# Side-chain edits at an antibody interface with a glyoxalase-family protein

Target, a glyoxalase/fosfomycin resistance/dioxygenase domain-containing protein: MQADVFHLAYPIKDKEDTRLFYRDILGCSVGREAKNWIDFNFFGHQLSFHIRPDAFTGPSVTNDVDGKKVPVRHFGAVLDWQDWHVLRDRLVEFNIEFVIKPYIRFKGETGEQATMFFLDPSGNALEFKSFKDRSQIFAP

Starting antibody Fv: VH: QITLKESGPTLVKPTQTLTLTCTFSGFKFKILYVNASWIRQPPGKALEWLALIRPFRKNKNNPSLKSRLTVTKDTSKNQVVLTMTNMDPVDTATYYCARLYYQFTFDYWGQGTLVTVSS VL: DIQMTQSPSSLSTSVGDRVTITCRASQGIDDDLAWYQQKPGKAPKLLIYEADILKSGVASRFSGSGSGTDFTFTISSLQPEDVATYFCQQALSPDVTFGQGTKLEIK

Co-folded model of the target and the binder:
Amino acid sequence: MQADVFHLAYPIKDKEDTRLFYRDILGCSVGREAKNWIDFNFFGHQLSFHIRPDAFTGPSVTNDVDGKKVPVRHFGAVLDWQDWHVLRDRLVEFNIEFVIKPYIRFKGETGEQATMFFLDPSGNALEFKSFKDRSQIFAP
Amino acid sequence: QITLKESGPTLVKPTQTLTLTCTFSGFKFKILYVNASWIRQPPGKALEWLALIRPFRKNKNNPSLKSRLTVTKDTSKNQVVLTMTNMDPVDTATYYCARLYYQFTFDYWGQGTLVTVSS
Amino acid sequence: DIQMTQSPSSLSTSVGDRVTITCRASQGIDDDLAWYQQKPGKAPKLLIYEADILKSGVASRFSGSGSGTDFTFTISSLQPEDVATYFCQQALSPDVTFGQGTKLEIK
């Protein structure tokens, strides 16, 4: 059984900042919304945000990844190679502050993959990955 | 063509408040999405970062000047405004506004405006 | 904050010579270093970012290298229009700091 659309929900601090970031920078169309929540078409998946500033009052839990403190909780998508580079260029154009700057791991090898990691306006962490050979996404 | 232009007084007396305006033109997206900075250069000295304006994060002021600086955006006029209180002759410098490029580097600078603080 | 120290403070050399300027950070900054050129009465011009990436439209005689704390800026063959002051800048965090500059002149 394979799901057609993945659903994810996260808290946010401010709806209009979130709309600007996801719609205008990331290119995600807005779905339904109400006073205290907003949905996006997040690269073909349903991303729901609820306004809960109280969710951000504690310290962040992080891992060390490539010498950077990366939030344990993060989300994103595995994009095809060209779309990942298009998104990378768009994020650079908007001067998005990266936690892990866009780079290629295992260049020229079977497991060659691209990654980048950044925060949304609320501090939610996003990671976008791509594999040169898409058969490697679930490789053991 | 992308340009930034500083405007404001060129002569200020000690203790007065300086207000400088940076006007952006030629950008392909609204100033709301632009990261910008104020940077100054005293005559013959190194550049000194003053403030960073970011659309999705808190603005950040240089700690050495923190309470003296206020930065705001006026998106309807495509302007970023620096206010600096209690000016002193040591604050005499050329004041630049600049756009952030990749991370915390600056690709577009205004021409700069020399502000002289003297009685 | 992160101190940036340049060497030399001034340099006088001949057209066609190779020019080398160094920059040292007081702590590790990975490759988050930029180089700027500033001519008298003008705003700085970004030449190099990420220690070694040449900004589009910048002449290929300019280059940079280094990582961590020690960085080098090179002009492979000095031209008359390269007379300027050159600055390094750490870009590791929003609290950016600049080197004091190196004034480059032609003999």

Numbering is sequential along each chain. Antibody residues are marked heavy or light, and all others belong to the target.

The site comprises a hydrophobic patch (Leu20, Phe21, Ile25, Pro121), a stretch from Val92 to Phe98 offering backbone groups and acidic side chains, and the basic residues Lys68 and Lys101. Heavy-chain loops cover the patch and the stretch, while light-chain carboxylates face the lysines. All structures and outcomes here are computed, and none has been tested experimentally. Each step is compared with the reference, the best design up to that point.

## Step 1. Light D32L

Light D32L is predicted to destabilize the complex severely and is dropped. The CDR-L1 aspartate forms a salt bridge with Lys101, which leucine cannot do. Losing that pairing is a plausible cause, although the variant's pose is too uncertain to interpret.

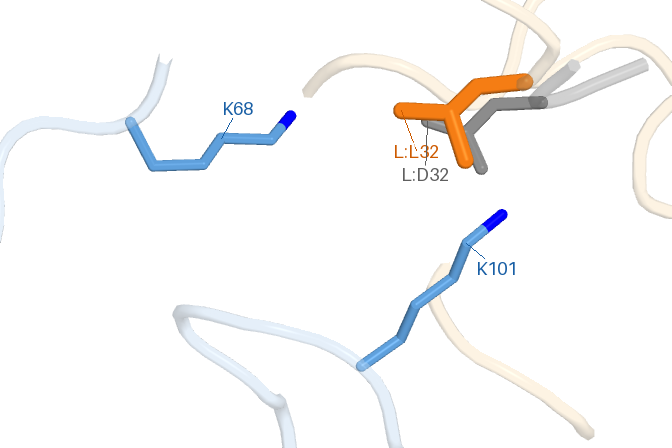
Light D32L near target Lys68 and Lys101, with the old side chain gray, the new one orange and target residues blue. In every panel, a dashed line is a polar contact in that particular model; only those that persist from model to model count as bonds in the text.

## Step 2. Heavy R54H, Y102E and F104N

Together, heavy R54H, Y102E and F104N greatly underperform in silico and are discarded. In the reference, heavy Arg54 pairs with Glu97, heavy Tyr102 rests against Val92 and Lys101, and heavy Phe104 lies against Glu97. The variant cannot be placed reliably, and the loss of positive charge cannot be separated from the loss of aromatic packing.

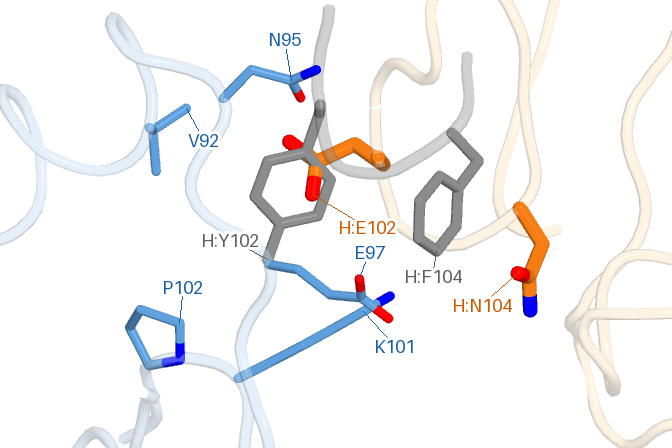
Heavy Y102E and F104N with target Val92, Glu97 and Lys101.

## Step 3. Light D32Y

With light D32Y, predicted affinity falls, so the aspartate stays. Tyrosine packs against Lys101 in place of the salt bridge. That packing may explain why it costs less than leucine, but both results suggest that this position needs a negative charge.

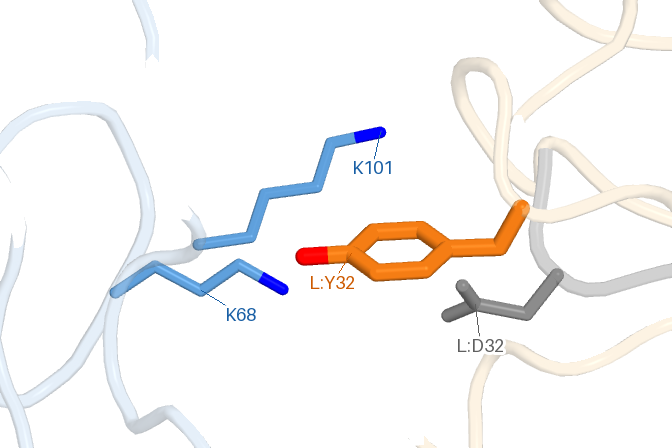
Light D32Y beside target Lys68 and Lys101.

## Step 4. Heavy Y102T and F104Y

The combination of heavy Y102T and F104Y is computed to be unfavorable and is not kept. Threonine gives up the tyrosine's contacts with Val92 and Lys101, whereas heavy Tyr104 stays against Glu97 and adds a hydrogen bond to it. Heavy Arg99 engages Asn95 as heavy Asn35 stops packing there. The missing ring at heavy 102 is a likely cause, but that edit is not isolated.

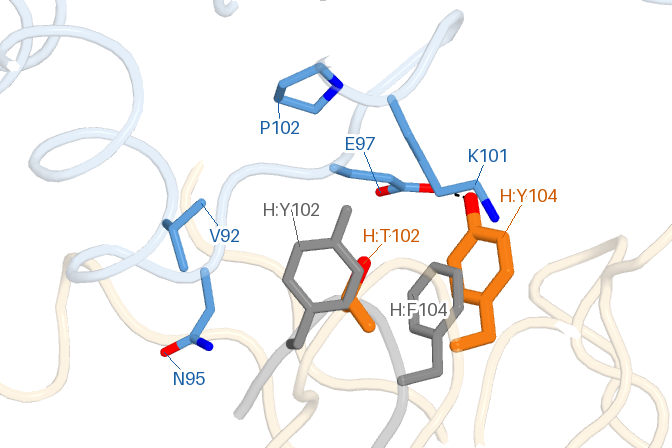
Heavy Y102T and F104Y with target Val92, Asn95, Glu97 and Lys101.

## Step 5. Heavy L32W and Y33H, light D31T

Heavy L32W and Y33H with light D31T leave predicted affinity essentially unchanged, and the reference stands. Heavy Trp32 only grazes Leu20, where leucine packed. Heavy His33 keeps Leu20 but loses Phe94 and the hydrogen-bonded contact with Asp24, and light Thr31 forfeits a salt bridge to Lys101. New packing of heavy Tyr102 against Phe98 and Pro102 may compensate, or the lost contacts may contribute little.

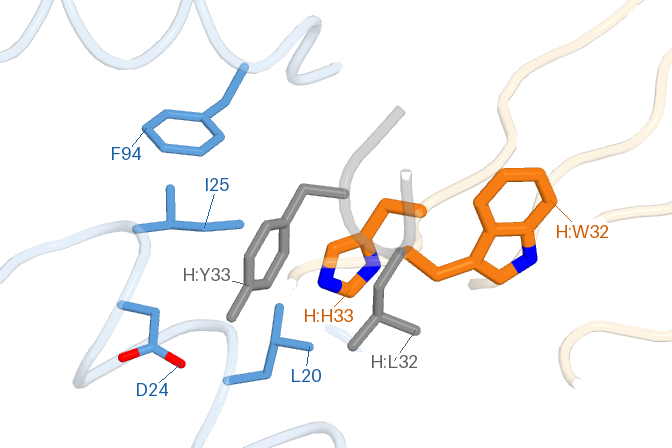
Heavy Y33H and L32W with target Leu20, Asp24, Ile25 and Phe94.

## Step 6. Heavy Q103V

Heavy Q103V underperforms the reference in silico and is rejected. Glutamine hydrogen-bonds to the Phe98 backbone, whereas valine contacts Lys101 and bonds to Asn95 through its own backbone. The heavy Tyr101 bond to Asn95 and the light Asp31 salt bridge to Lys101 also disappear. A polar side chain able to reach the target backbone appears preferable here.

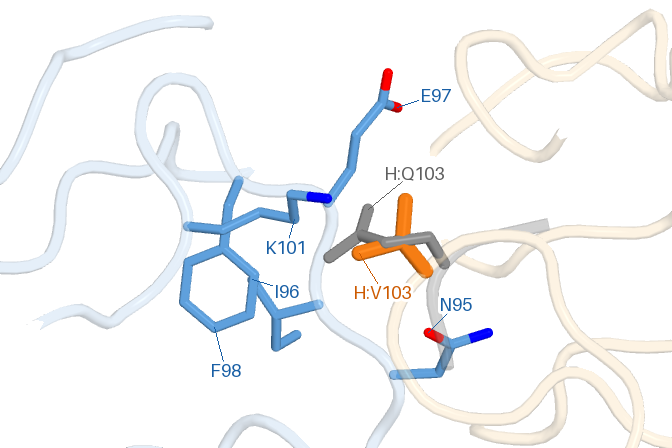
Heavy Q103V with target Asn95, Phe98 and Lys101.

## Step 7. Heavy N35R

Predicted affinity rises with heavy N35R, and this design becomes the reference. Arginine preserves the hydrogen bond to the Asn95 backbone, shifts its packing from Asn95 to Glu97 and forms a salt bridge there. Its length and charge probably suit this acidic stretch. Elsewhere, heavy Tyr102 gains contact with Pro102, and heavy Tyr101 loses its backbone bond to Asn95.

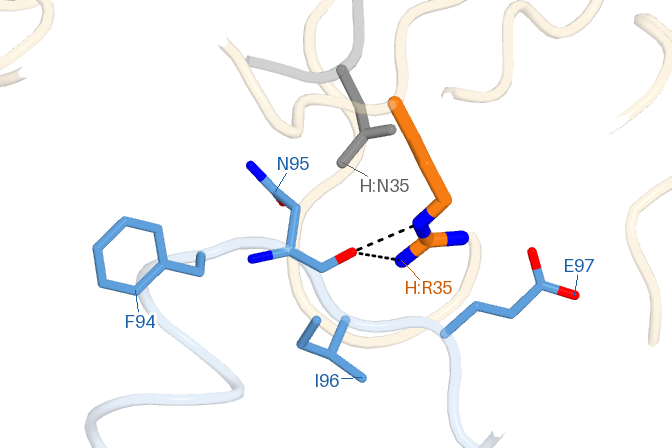
Heavy N35R along target Phe94 to Glu97.

## Step 8. Heavy P55F and Q103N, light L92F

Heavy P55F and Q103N with light L92F are predicted to stabilize the complex, and all are carried forward. Heavy Phe55 reaches Ile25, where proline had no lasting contact. Heavy Asn103 retains the Phe98 backbone bond and adds packing against Glu97, while light Phe92, like leucine, only brushes Lys68.

The heavy Tyr102 backbone now bonds to Asn95, although salt bridges from heavy Arg35 to Glu97 and light Asp31 to Lys101 lapse. Fuller coverage of the hydrophobic patch may contribute, but no single edit can be credited.

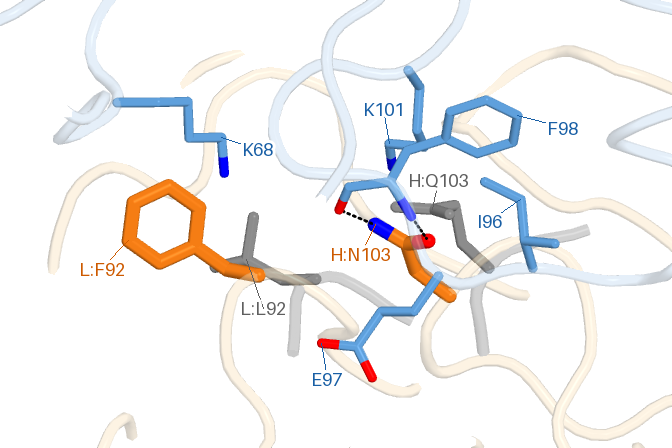
Heavy Q103N and light L92F with target Lys68, Glu97, Phe98 and Lys101.

## Step 9. Heavy F29L and R57F, light I53T

Heavy F29L and R57F with light I53T are computed to be roughly neutral and are not adopted. Heavy Leu29 maintains contact with Phe94, heavy Phe57 touches Glu97 as well as the existing partner Leu119, and light 53 stays off the target. Salt bridges form from heavy Lys28 to Glu93 and heavy Arg35 to Glu97, while heavy Phe56 leaves Asp17. The added contacts bring no net predicted benefit.

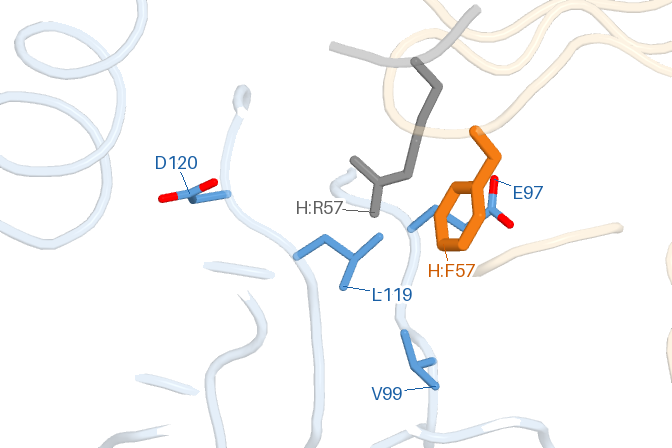
Heavy R57F near target Glu97 and Leu119.

## Step 10. Light D30G and A91D

Light D30G with A91D outperforms the reference in silico and replaces it. Light 30 has no persistent contact before or after. In CDR-L3, however, light Asp91 forms a salt bridge with Lys101, which alanine did not engage. Heavy Lys28 also pairs with Glu93, and light Phe92 settles against Lys68. The added carboxylate is the likelier contributor, though glycine could also alter the shape of CDR-L1.

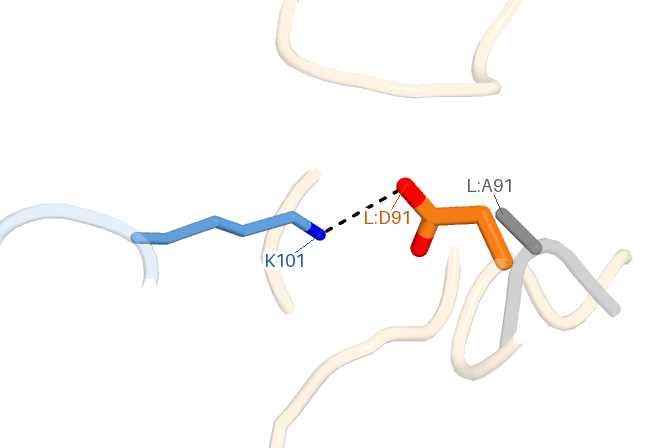
Light A91D beside target Lys101.

## Step 11. Heavy F29L and V34I

Predicted affinity holds about level with heavy F29L and V34I, and neither is retained. Leucine loses the phenylalanine's packing against Glu93 and Phe94, and heavy 34 has no stable target contact in either form. Together with step 9, this suggests that the ring at heavy 29 is dispensable.

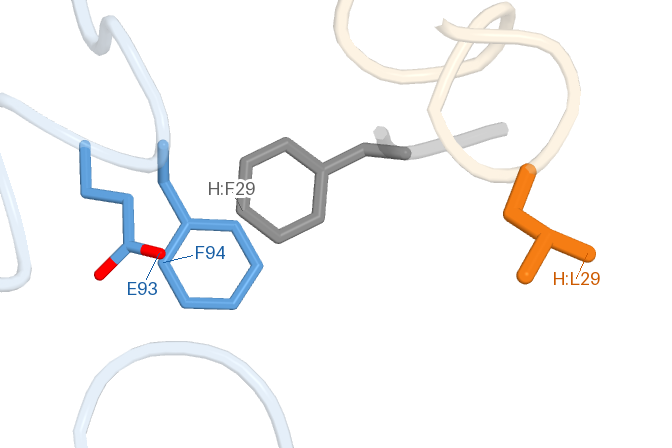
Heavy F29L beside target Glu93 and Phe94.

## Step 12. Heavy Y101S

Heavy Y101S is computed to be unfavorable, so tyrosine remains. Tyrosine only skims Val92 and Asn95, and serine skims Asn95 alone, while CDR-H2 gains contacts with Phe21, Ile96 and Leu119. The contacts do not explain the decline; the ring may help support CDR-H3.

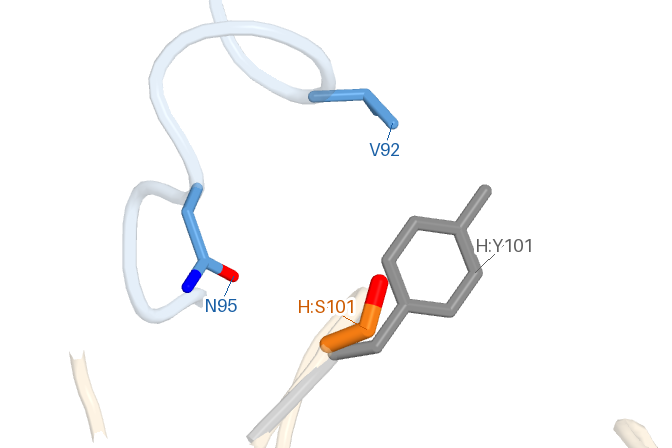
Heavy Y101S near target Val92 and Asn95.

## Step 13. Heavy F104H

Heavy F104H is predicted to destabilize the complex and is set aside. Histidine hydrogen-bonds to Glu97 but loses the phenylalanine's packing against it. The polar bond apparently cannot replace the contact of a larger, more hydrophobic ring.

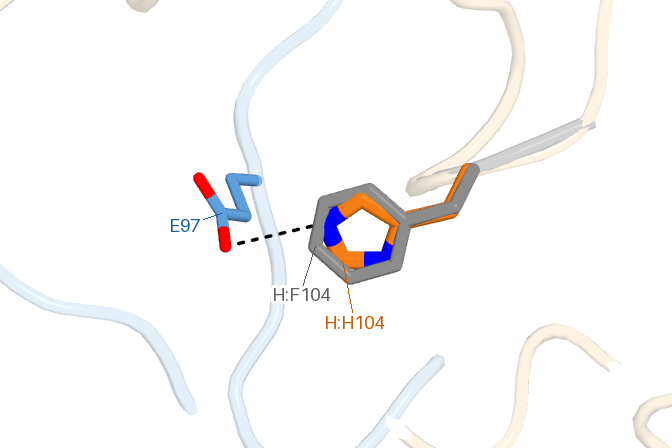
Heavy F104H beside target Glu97.

## Step 14. Heavy F104Y and light S93T

Heavy F104Y with light S93T roughly matches the reference in silico and is not carried forward. Tyrosine keeps the packing against Glu97 and adds a hydrogen bond, while light 93 remains unengaged. Packing thus seems to matter more than hydrogen bonding at heavy 104, and the result further points to heavy Y102T as the liability in step 4.

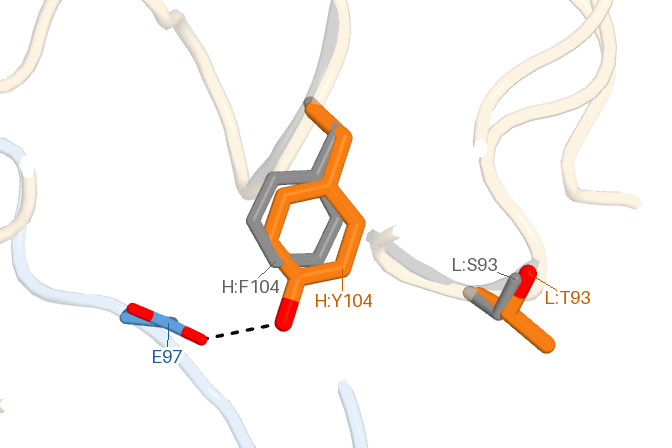
Heavy F104Y and light S93T with target Glu97.

## Step 15. Heavy F56Y and L100F

Predicted affinity falls sharply with heavy F56Y and L100F, and both are discarded. Heavy Tyr56 exchanges Leu20 for Phe21 while keeping Asp17 and Pro121. Heavy Phe100 preserves the backbone bond to Asn95, but heavy Tyr102 loses its own, and heavy Arg57 gains a salt bridge to Glu97. A hydroxyl in the hydrophobic patch or extra bulk in CDR-H3 could be responsible, though these modest contact changes do not account for so large a loss.

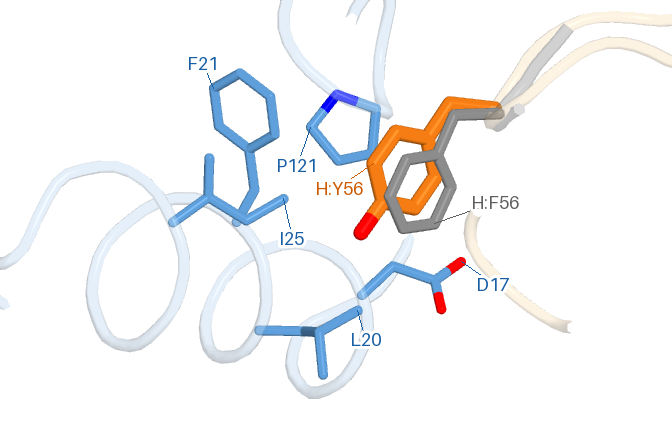
Heavy F56Y with target Asp17, Leu20, Phe21 and Pro121.

## Final design and target preferences

The best design comes from step 10 and greatly outperforms the start in silico. It carries heavy N35R, P55F and Q103N and light D30G, A91D and L92F.

Final sequence: VH: QITLKESGPTLVKPTQTLTLTCTFSGFKFKILYVRASWIRQPPGKALEWLALIRFFRKNKNNPSLKSRLTVTKDTSKNQVVLTMTNMDPVDTATYYCARLYYNFTFDYWGQGTLVTVSS VL: DIQMTQSPSSLSTSVGDRVTITCRASQGIGDDLAWYQQKPGKAPKLLIYEADILKSGVASRFSGSGSGTDFTFTISSLQPEDVATYFCQQDFSPDVTFGQGTKLEIK

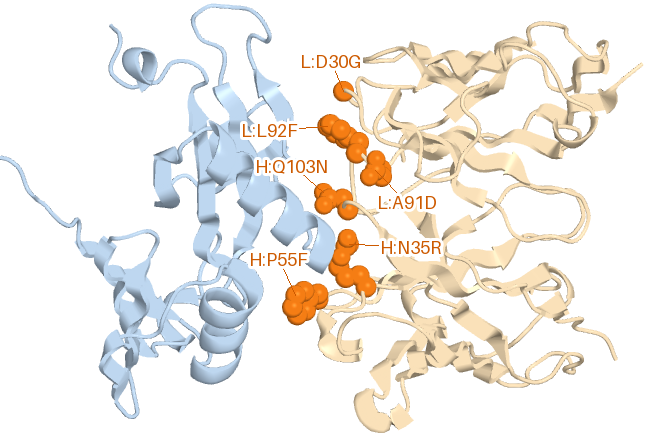
The final complex, with the target pale blue, the binder pale orange and side chains that differ from the start as orange spheres.

The predictions favor carboxylates around Lys101, supplied by light Asp32, Glu50 and Asp91, with light Phe92 against Gly67 and Lys68. Along Asn95 to Phe98, they favor arginines at heavy 35 and 54, an amide at heavy 103 that reaches the target backbone, and large aromatic rings at heavy 102 and 104. Heavy Tyr33, Phe55 and Phe56 cover the hydrophobic patch. Several of these preferences rest on combined edits.

The clearest changes to avoid are an uncharged hydrophobic residue at light 32, serine at heavy 101, valine at heavy 103 and histidine at heavy 104. The models also disfavor combinations that remove heavy Tyr102, and the pairing of heavy F56Y with L100F.